Biochemist: A phenylalanine in a loop stands out at this site on elongation factor 1-beta from Methanococcus aeolicus. The target reads: MGIVMVKLKVMPVSPEVNKDELSAKIKETVESMDIICRNIEVEPLAFGLYAVFPLIEMEEKEGGTEPVEEALANLDDVESVESVEVSLV

The starting design is a 64-residue minibinder: NEELEEFIRIFREKIERAIQGFRKFLRMRRNGEDARREYRKFRRKLAFLRSMLRRIVEFLRRLQ

Predicted structure:
């Protein structure tokens, strides 16, 4: 079993969602699952749209990133979650 | 206009994902499966698309 670094892309349900509050909730949710959140970057996209990119470190597991993606997708302010990079350490 | 091109790319991607989600919802309902979660996900995708449309409409007004 190895360690993987996963970069996720989280889109809010609306540009009006406070990005700092969303970032804090993402960190809290990830850490509650015993996953290390290395950092969180917020990237403006276009016309007030933004995405949040948590970089997480987790053990390589059966099911991969699906549990953490689902937990984040269930947050009220989240429209979508996807993994955009996965790297073995 | 790089900003507009980026918006169009995102909008097209989100439309396609919304269509895929709706098709999944319909398939689950046809199969007698519990599709409430898939419906909720679809509603969230629609809300996001409406938000994007409001943004681009405002931008177009500013061009006039």
């Amino acid at each position: 079993m190895g360690i993987v670094m996963v970069k996720l892309k989280v889109m809010p349900v609306s540009p009006e969602v406070n990005k700092d509050e969303l970032s804090a909730k993402i960190k809290e949710t990830v850490e509650s699952m015993d996953i290390i959140c290395r950092n969180i970057e917020v990237e403006p996209l276009a016309f007030g749209l933004y995405a949040v990119f948590p970089l997480i470190e987790m053990e390589e597991k059966e099911g991969g990133t699906e549990p953490v993606e689902e937990a984040l997708a269930n947050l009220d302010d989240v429209e979508s979650v996807e993994s955009v990079e996965v790297s073995l350490v | 206009n790089e900003e507009l091109e980026e918006f169009i790319r995102i909008f097209r991607e989100k439309i396609e994902r919304a269509i895929q989600g709706f098709r999944k919802f319909l398939r689950m309902r046809r199969n007698g499966e519990d599709a409430r979660r898939e419906y909720r996900k679809f509603r969230r995708k629609l809300a996001f698309l409406r938000s994007m449309l409001r943004r681009i409409v405002e931008f177009l007004r500013r061009l006039q």

Structural biologist: Every structure and outcome here is predicted by a model, with no binding measured. Each candidate is built from and compared with the template, the best design so far.

Biochemist: What does Ser51His do in the binder's second helix?

Structural biologist: The model cannot place the starting design reliably, so Ser51 has no assignable partners. Predicted affinity is unchanged, and placement stays uncertain.

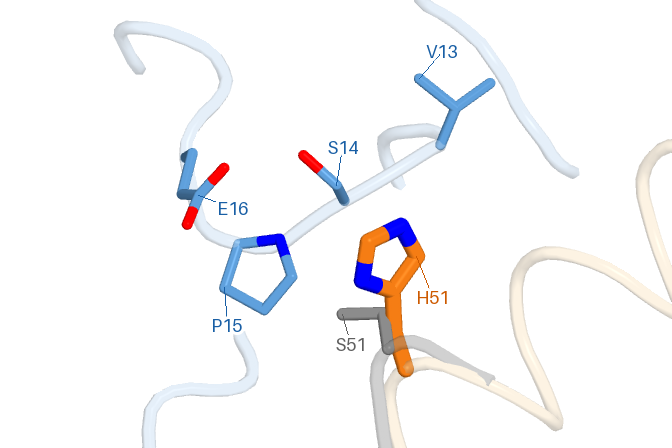
Ser51His, with the old side chain gray, the new one orange, and target Val13 through Glu16 blue. Each close-up shows one of several predicted models, with close polar atoms joined by dashes; the text goes by what most predictions agree on, which may be fewer bonds.

Biochemist: And Lys14Arg + Arg37Glu, one in each helix?

Structural biologist: This candidate is predicted to bind worse. With no dependable arrangement before or after, contacts cannot say why.

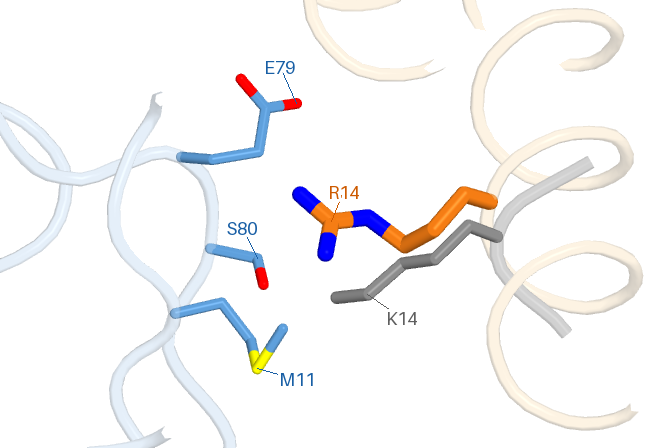
Lys14Arg beside target Met11, Glu79 and Ser80.

Biochemist: What about Leu26Arg, in the first helix?

Structural biologist: Expected affinity stays about level, and the binder still has no settled position.

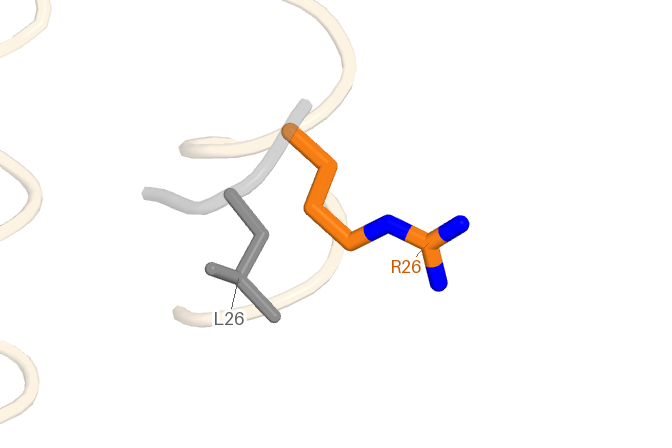
Leu26Arg, with no target residue near enough to draw.

Biochemist: Phe7Tyr adds a hydroxyl to that helix. What follows?

Structural biologist: Binding is about as likely as before, by the model, and the docking remains unresolved.

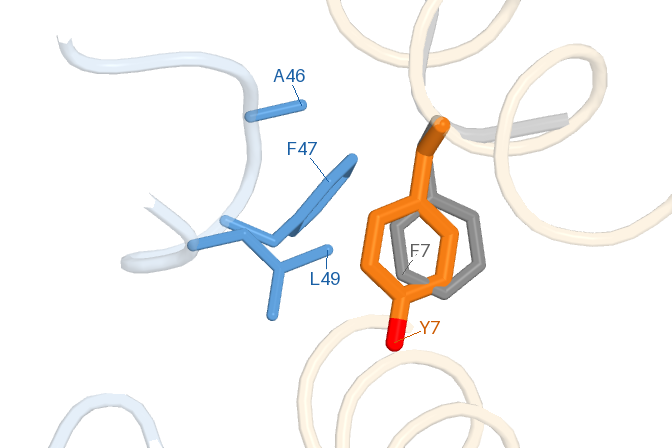
Phe7Tyr near target Ala46, Phe47 and Leu49.

Biochemist: How does Arg37Asn + Phe48Tyr fare in the second helix?

Structural biologist: Predicted affinity is lower, with no trustworthy interface to explain it.

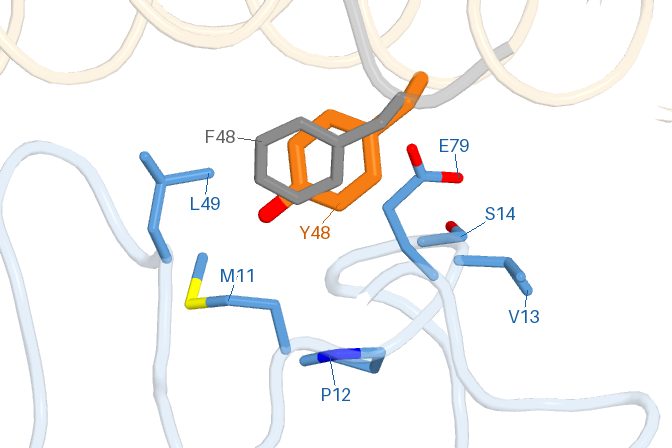
Phe48Tyr with target Met11, Val13, Leu49 and Glu79.

Biochemist: And Lys41His + Ala47Thr, on the same helix?

Structural biologist: Neither original residue has defined contacts. The pair is expected to enhance affinity and becomes the template. His41 grazes target Ala73 and Asn74, while Thr47 brushes target Val13. Such light contacts hardly explain the gain, and neither substitution can take sole credit.

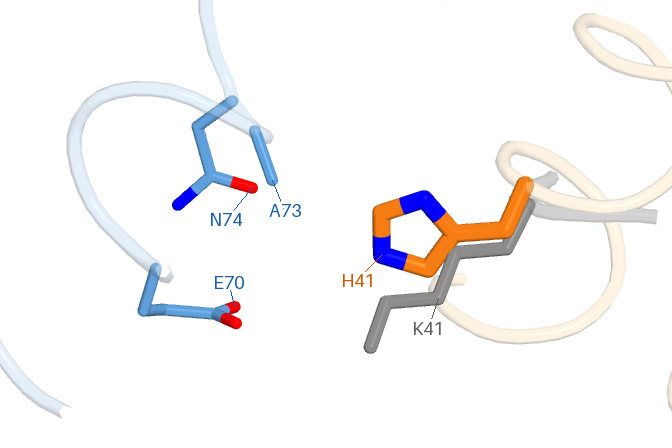
Lys41His beside target Glu70, Ala73 and Asn74.

Biochemist: What happens with Leu4Val + Ile10Val, in the first helix?

Structural biologist: Leu4 rests on that loop phenylalanine, target Phe47, and Ile10 on target Leu45 and Leu49. The candidate is less likely to bind, by the model. Val4 only skims Phe47, Val10 only skims Leu49, and binder Arg55 loses a salt bridge to target Glu16. The valines are probably too short to cover this hydrophobic patch.

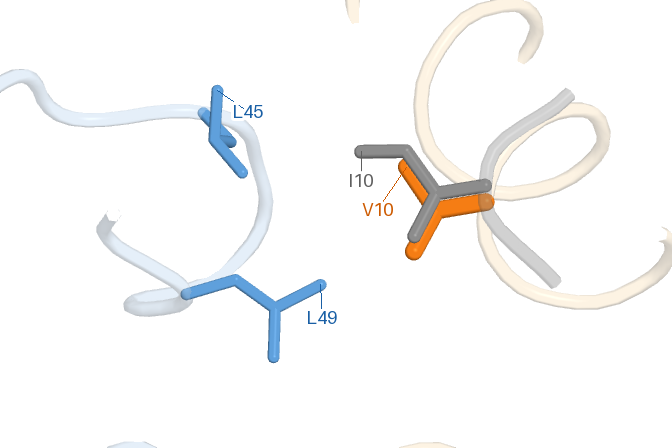
Ile10Val with target Leu45 and Leu49.

Biochemist: What about Arg44Lys + Ser51His, in the second helix?

Structural biologist: Arg44 lies against target Val13 and Asp76, forms a salt bridge with the latter, and hydrogen-bonds to the backbone of Ala73, Leu75 and Val78. Ser51 touches target Ser14. Predicted affinity is far higher, making this the template.

Lys44 keeps the packing and backbone bonds without the salt bridge. His51 hydrogen-bonds to target Ser14 and lies against it and Pro15. Binder His41 gains a hydrogen bond to target Asn74 as binder Arg40 loses one. Lysine's compact charged tip may suit the cluster of backbone carbonyls, and histidine's ring may cover the loop better. Ser51His made no difference earlier, but in a binder without a defined placement, so the credit remains unassigned.

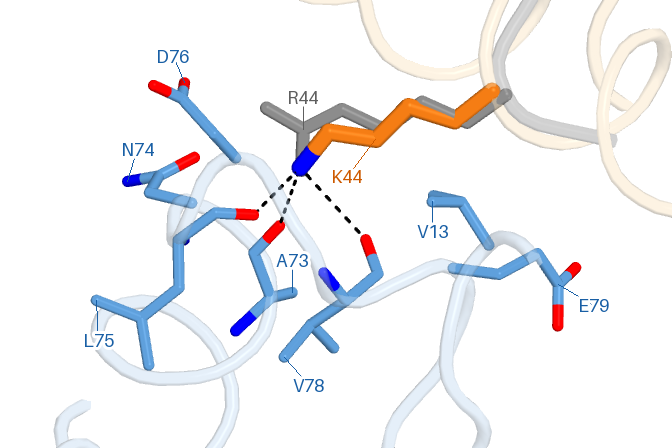
Arg44Lys among target Val13, Ala73, Leu75, Asp76 and Val78.

Biochemist: Staying on that helix, what of Lys45His + Phe59Tyr?

Structural biologist: Lys45 forms a salt bridge with target Glu79, and Phe59 leans on target Phe47. The model expects similar affinity, so the template stays. His45 hydrogen-bonds to Glu79 and Tyr59 still meets Phe47, suggesting an even exchange.

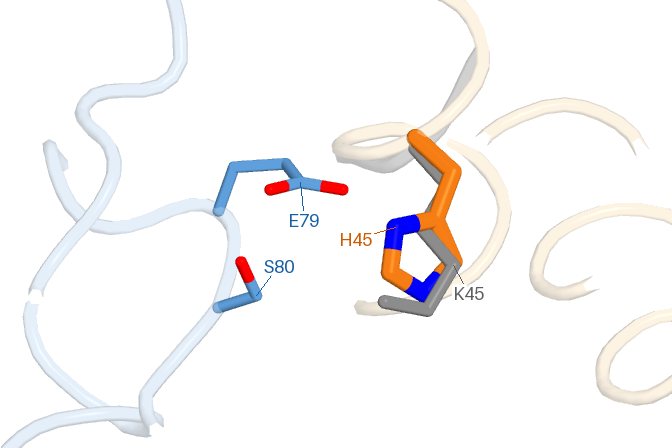
Lys45His beside target Glu79 and Ser80.

Biochemist: And nearby Arg40Lys?

Structural biologist: Arg40 bonds to the backbone of target Asn74 and pairs with Asp76. Predicted binding is essentially the same. Lys40 retains only the salt bridge, so the charge may matter more than the backbone bond.

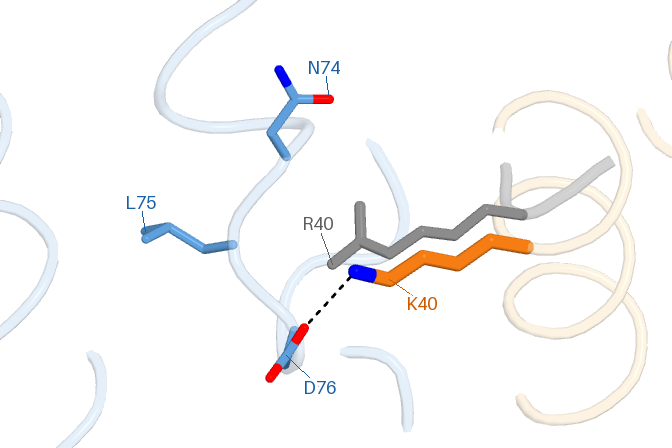
Arg40Lys with target Asn74, Leu75 and Asp76.

Biochemist: What does Arg9Trp + His51Gln do across the two helices?

Structural biologist: Binder Arg9 sits near the target's similarly charged Lys9, while His51 engages target Ser14 and Pro15. Expected affinity holds steady, and neither substitution is kept. Trp9 finds no lasting partner, and Gln51 keeps the packing without the hydrogen bond. Reduced repulsion might offset that loss, or both may matter little.

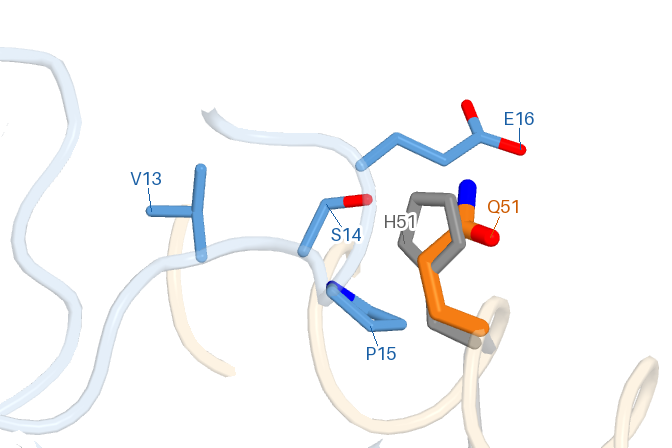
His51Gln along target Val13 through Glu16.

Biochemist: What about Phe48Leu, in the second helix?

Structural biologist: Phe48 contacts target Met11, Val13 and Glu79. This candidate is predicted to bind far better and becomes the template. Leu48 gives up Met11, keeps the other two, and makes a backbone-to-backbone hydrogen bond with Val13. Binder Phe7 now reaches target Ala46, Ile10 regains target Leu49, and Arg55 bonds to the backbone of target Phe47.

The smaller side chain plausibly lets both helices settle closer. The Val13 bond alone is an unlikely explanation, since it also appears with Phe48 in candidates showing no gain.

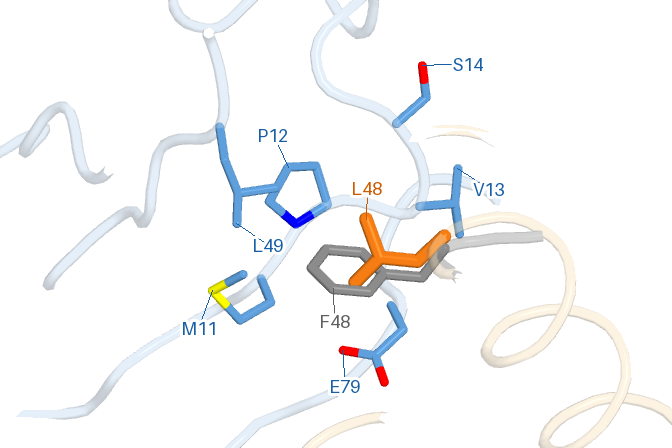
Phe48Leu among target Met11, Val13, Leu49 and Glu79.

Biochemist: And Leu4Tyr + Phe59Leu, near the binder's two ends?

Structural biologist: Both original residues press on target Phe47. No real change in affinity is predicted, and the template stands. Both replacements still touch Phe47, which seems to accept aromatic or aliphatic neighbours.

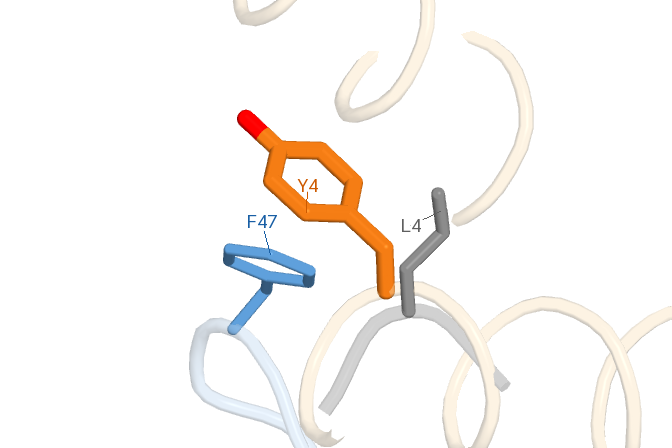
Leu4Tyr beside target Phe47.

Biochemist: What does Lys14Arg do by itself?

Structural biologist: From the first helix, Lys14 lies on target Met11 and Glu79, with a salt bridge to Glu79 and a hydrogen bond to Ser80. The substitution is expected to reduce affinity. Arg14 preserves both polar links but loses the packing, and binder Phe7 and Ile10 let go of target Ala46 and Leu49, respectively. Its broader tip may hold the helix away from the surface.

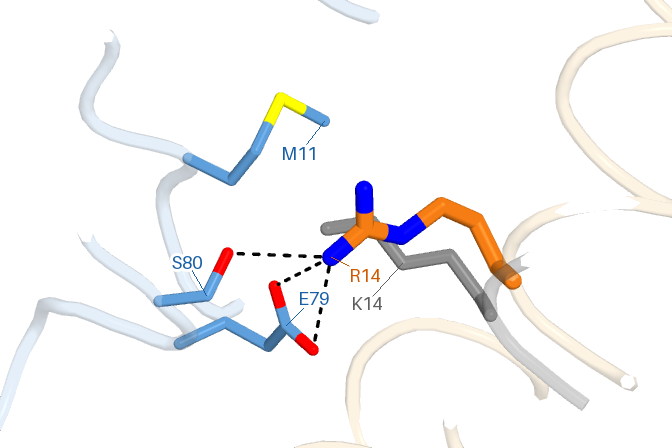
Lys14Arg with target Met11, Glu79 and Ser80.

Biochemist: How about Leu48Tyr + Met52Leu, in the second helix?

Structural biologist: Leu48 touches target Val13 and Glu79 and bonds to Val13's backbone, while Met52 rests on target Leu49. The model predicts worse binding. Tyr48 adds target Met11 but lacks the backbone bond, and Leu52 still meets Leu49. Binder Leu4, Phe7 and Thr47 each lose packing. A bulky ring at 48 may again hinder seating, though Met52Leu could contribute.

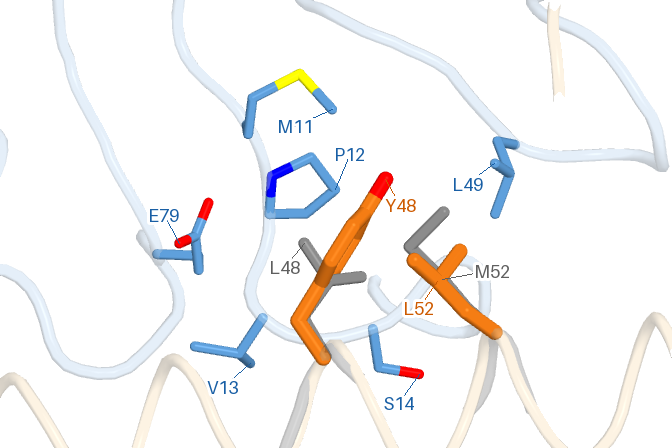
Leu48Tyr + Met52Leu with target Met11, Val13, Leu49 and Glu79.

Biochemist: Which design comes out best overall?

Structural biologist: The one carrying Lys41His + Arg44Lys + Ala47Thr + Phe48Leu + Ser51His. It has a confidently modelled interface and far higher predicted affinity than the start. Its sequence is: NEELEEFIRIFREKIERAIQGFRKFLRMRRNGEDARREYRHFRKKLTLLRHMLRRIVEFLRRLQ

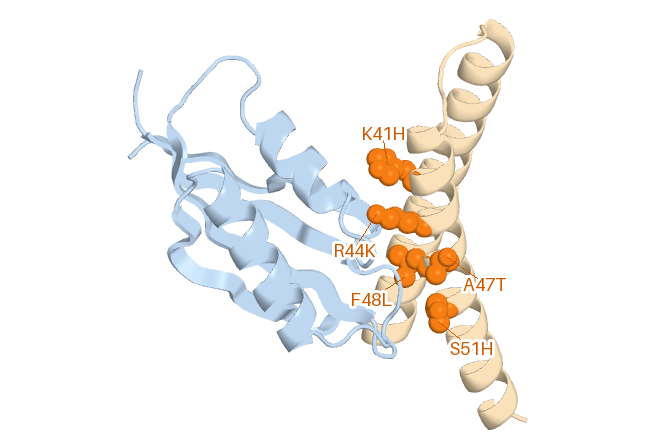
The final complex, with the target pale blue, the binder pale orange and the changed side chains as orange spheres.

Biochemist: So what does this target want from a binder?

Structural biologist: The predictions favor hydrophobic cover for target Phe47 and its neighbours Leu45, Ala46 and Leu49, supplied by binder positions 4, 7, 10, 52, 56 and 59. Along the target's Val13 to Pro15 loop, the clearest preference is leucine at binder position 48, accompanied by threonine at 47 and a side chain such as histidine or glutamine at 51.

The target's acidic residues are met by positive charges: binder Arg37 faces Glu70, arginine or lysine at 40 faces Asp76, and Lys14 and Lys45 face Glu79, though histidine appears tolerated at 45. Binder Lys44 donates hydrogen bonds to the target backbone, and His41 bonds to target Asn74.

The predictions argue against an aromatic ring at 48, arginine at 14, and shortening both 4 and 10 to valine.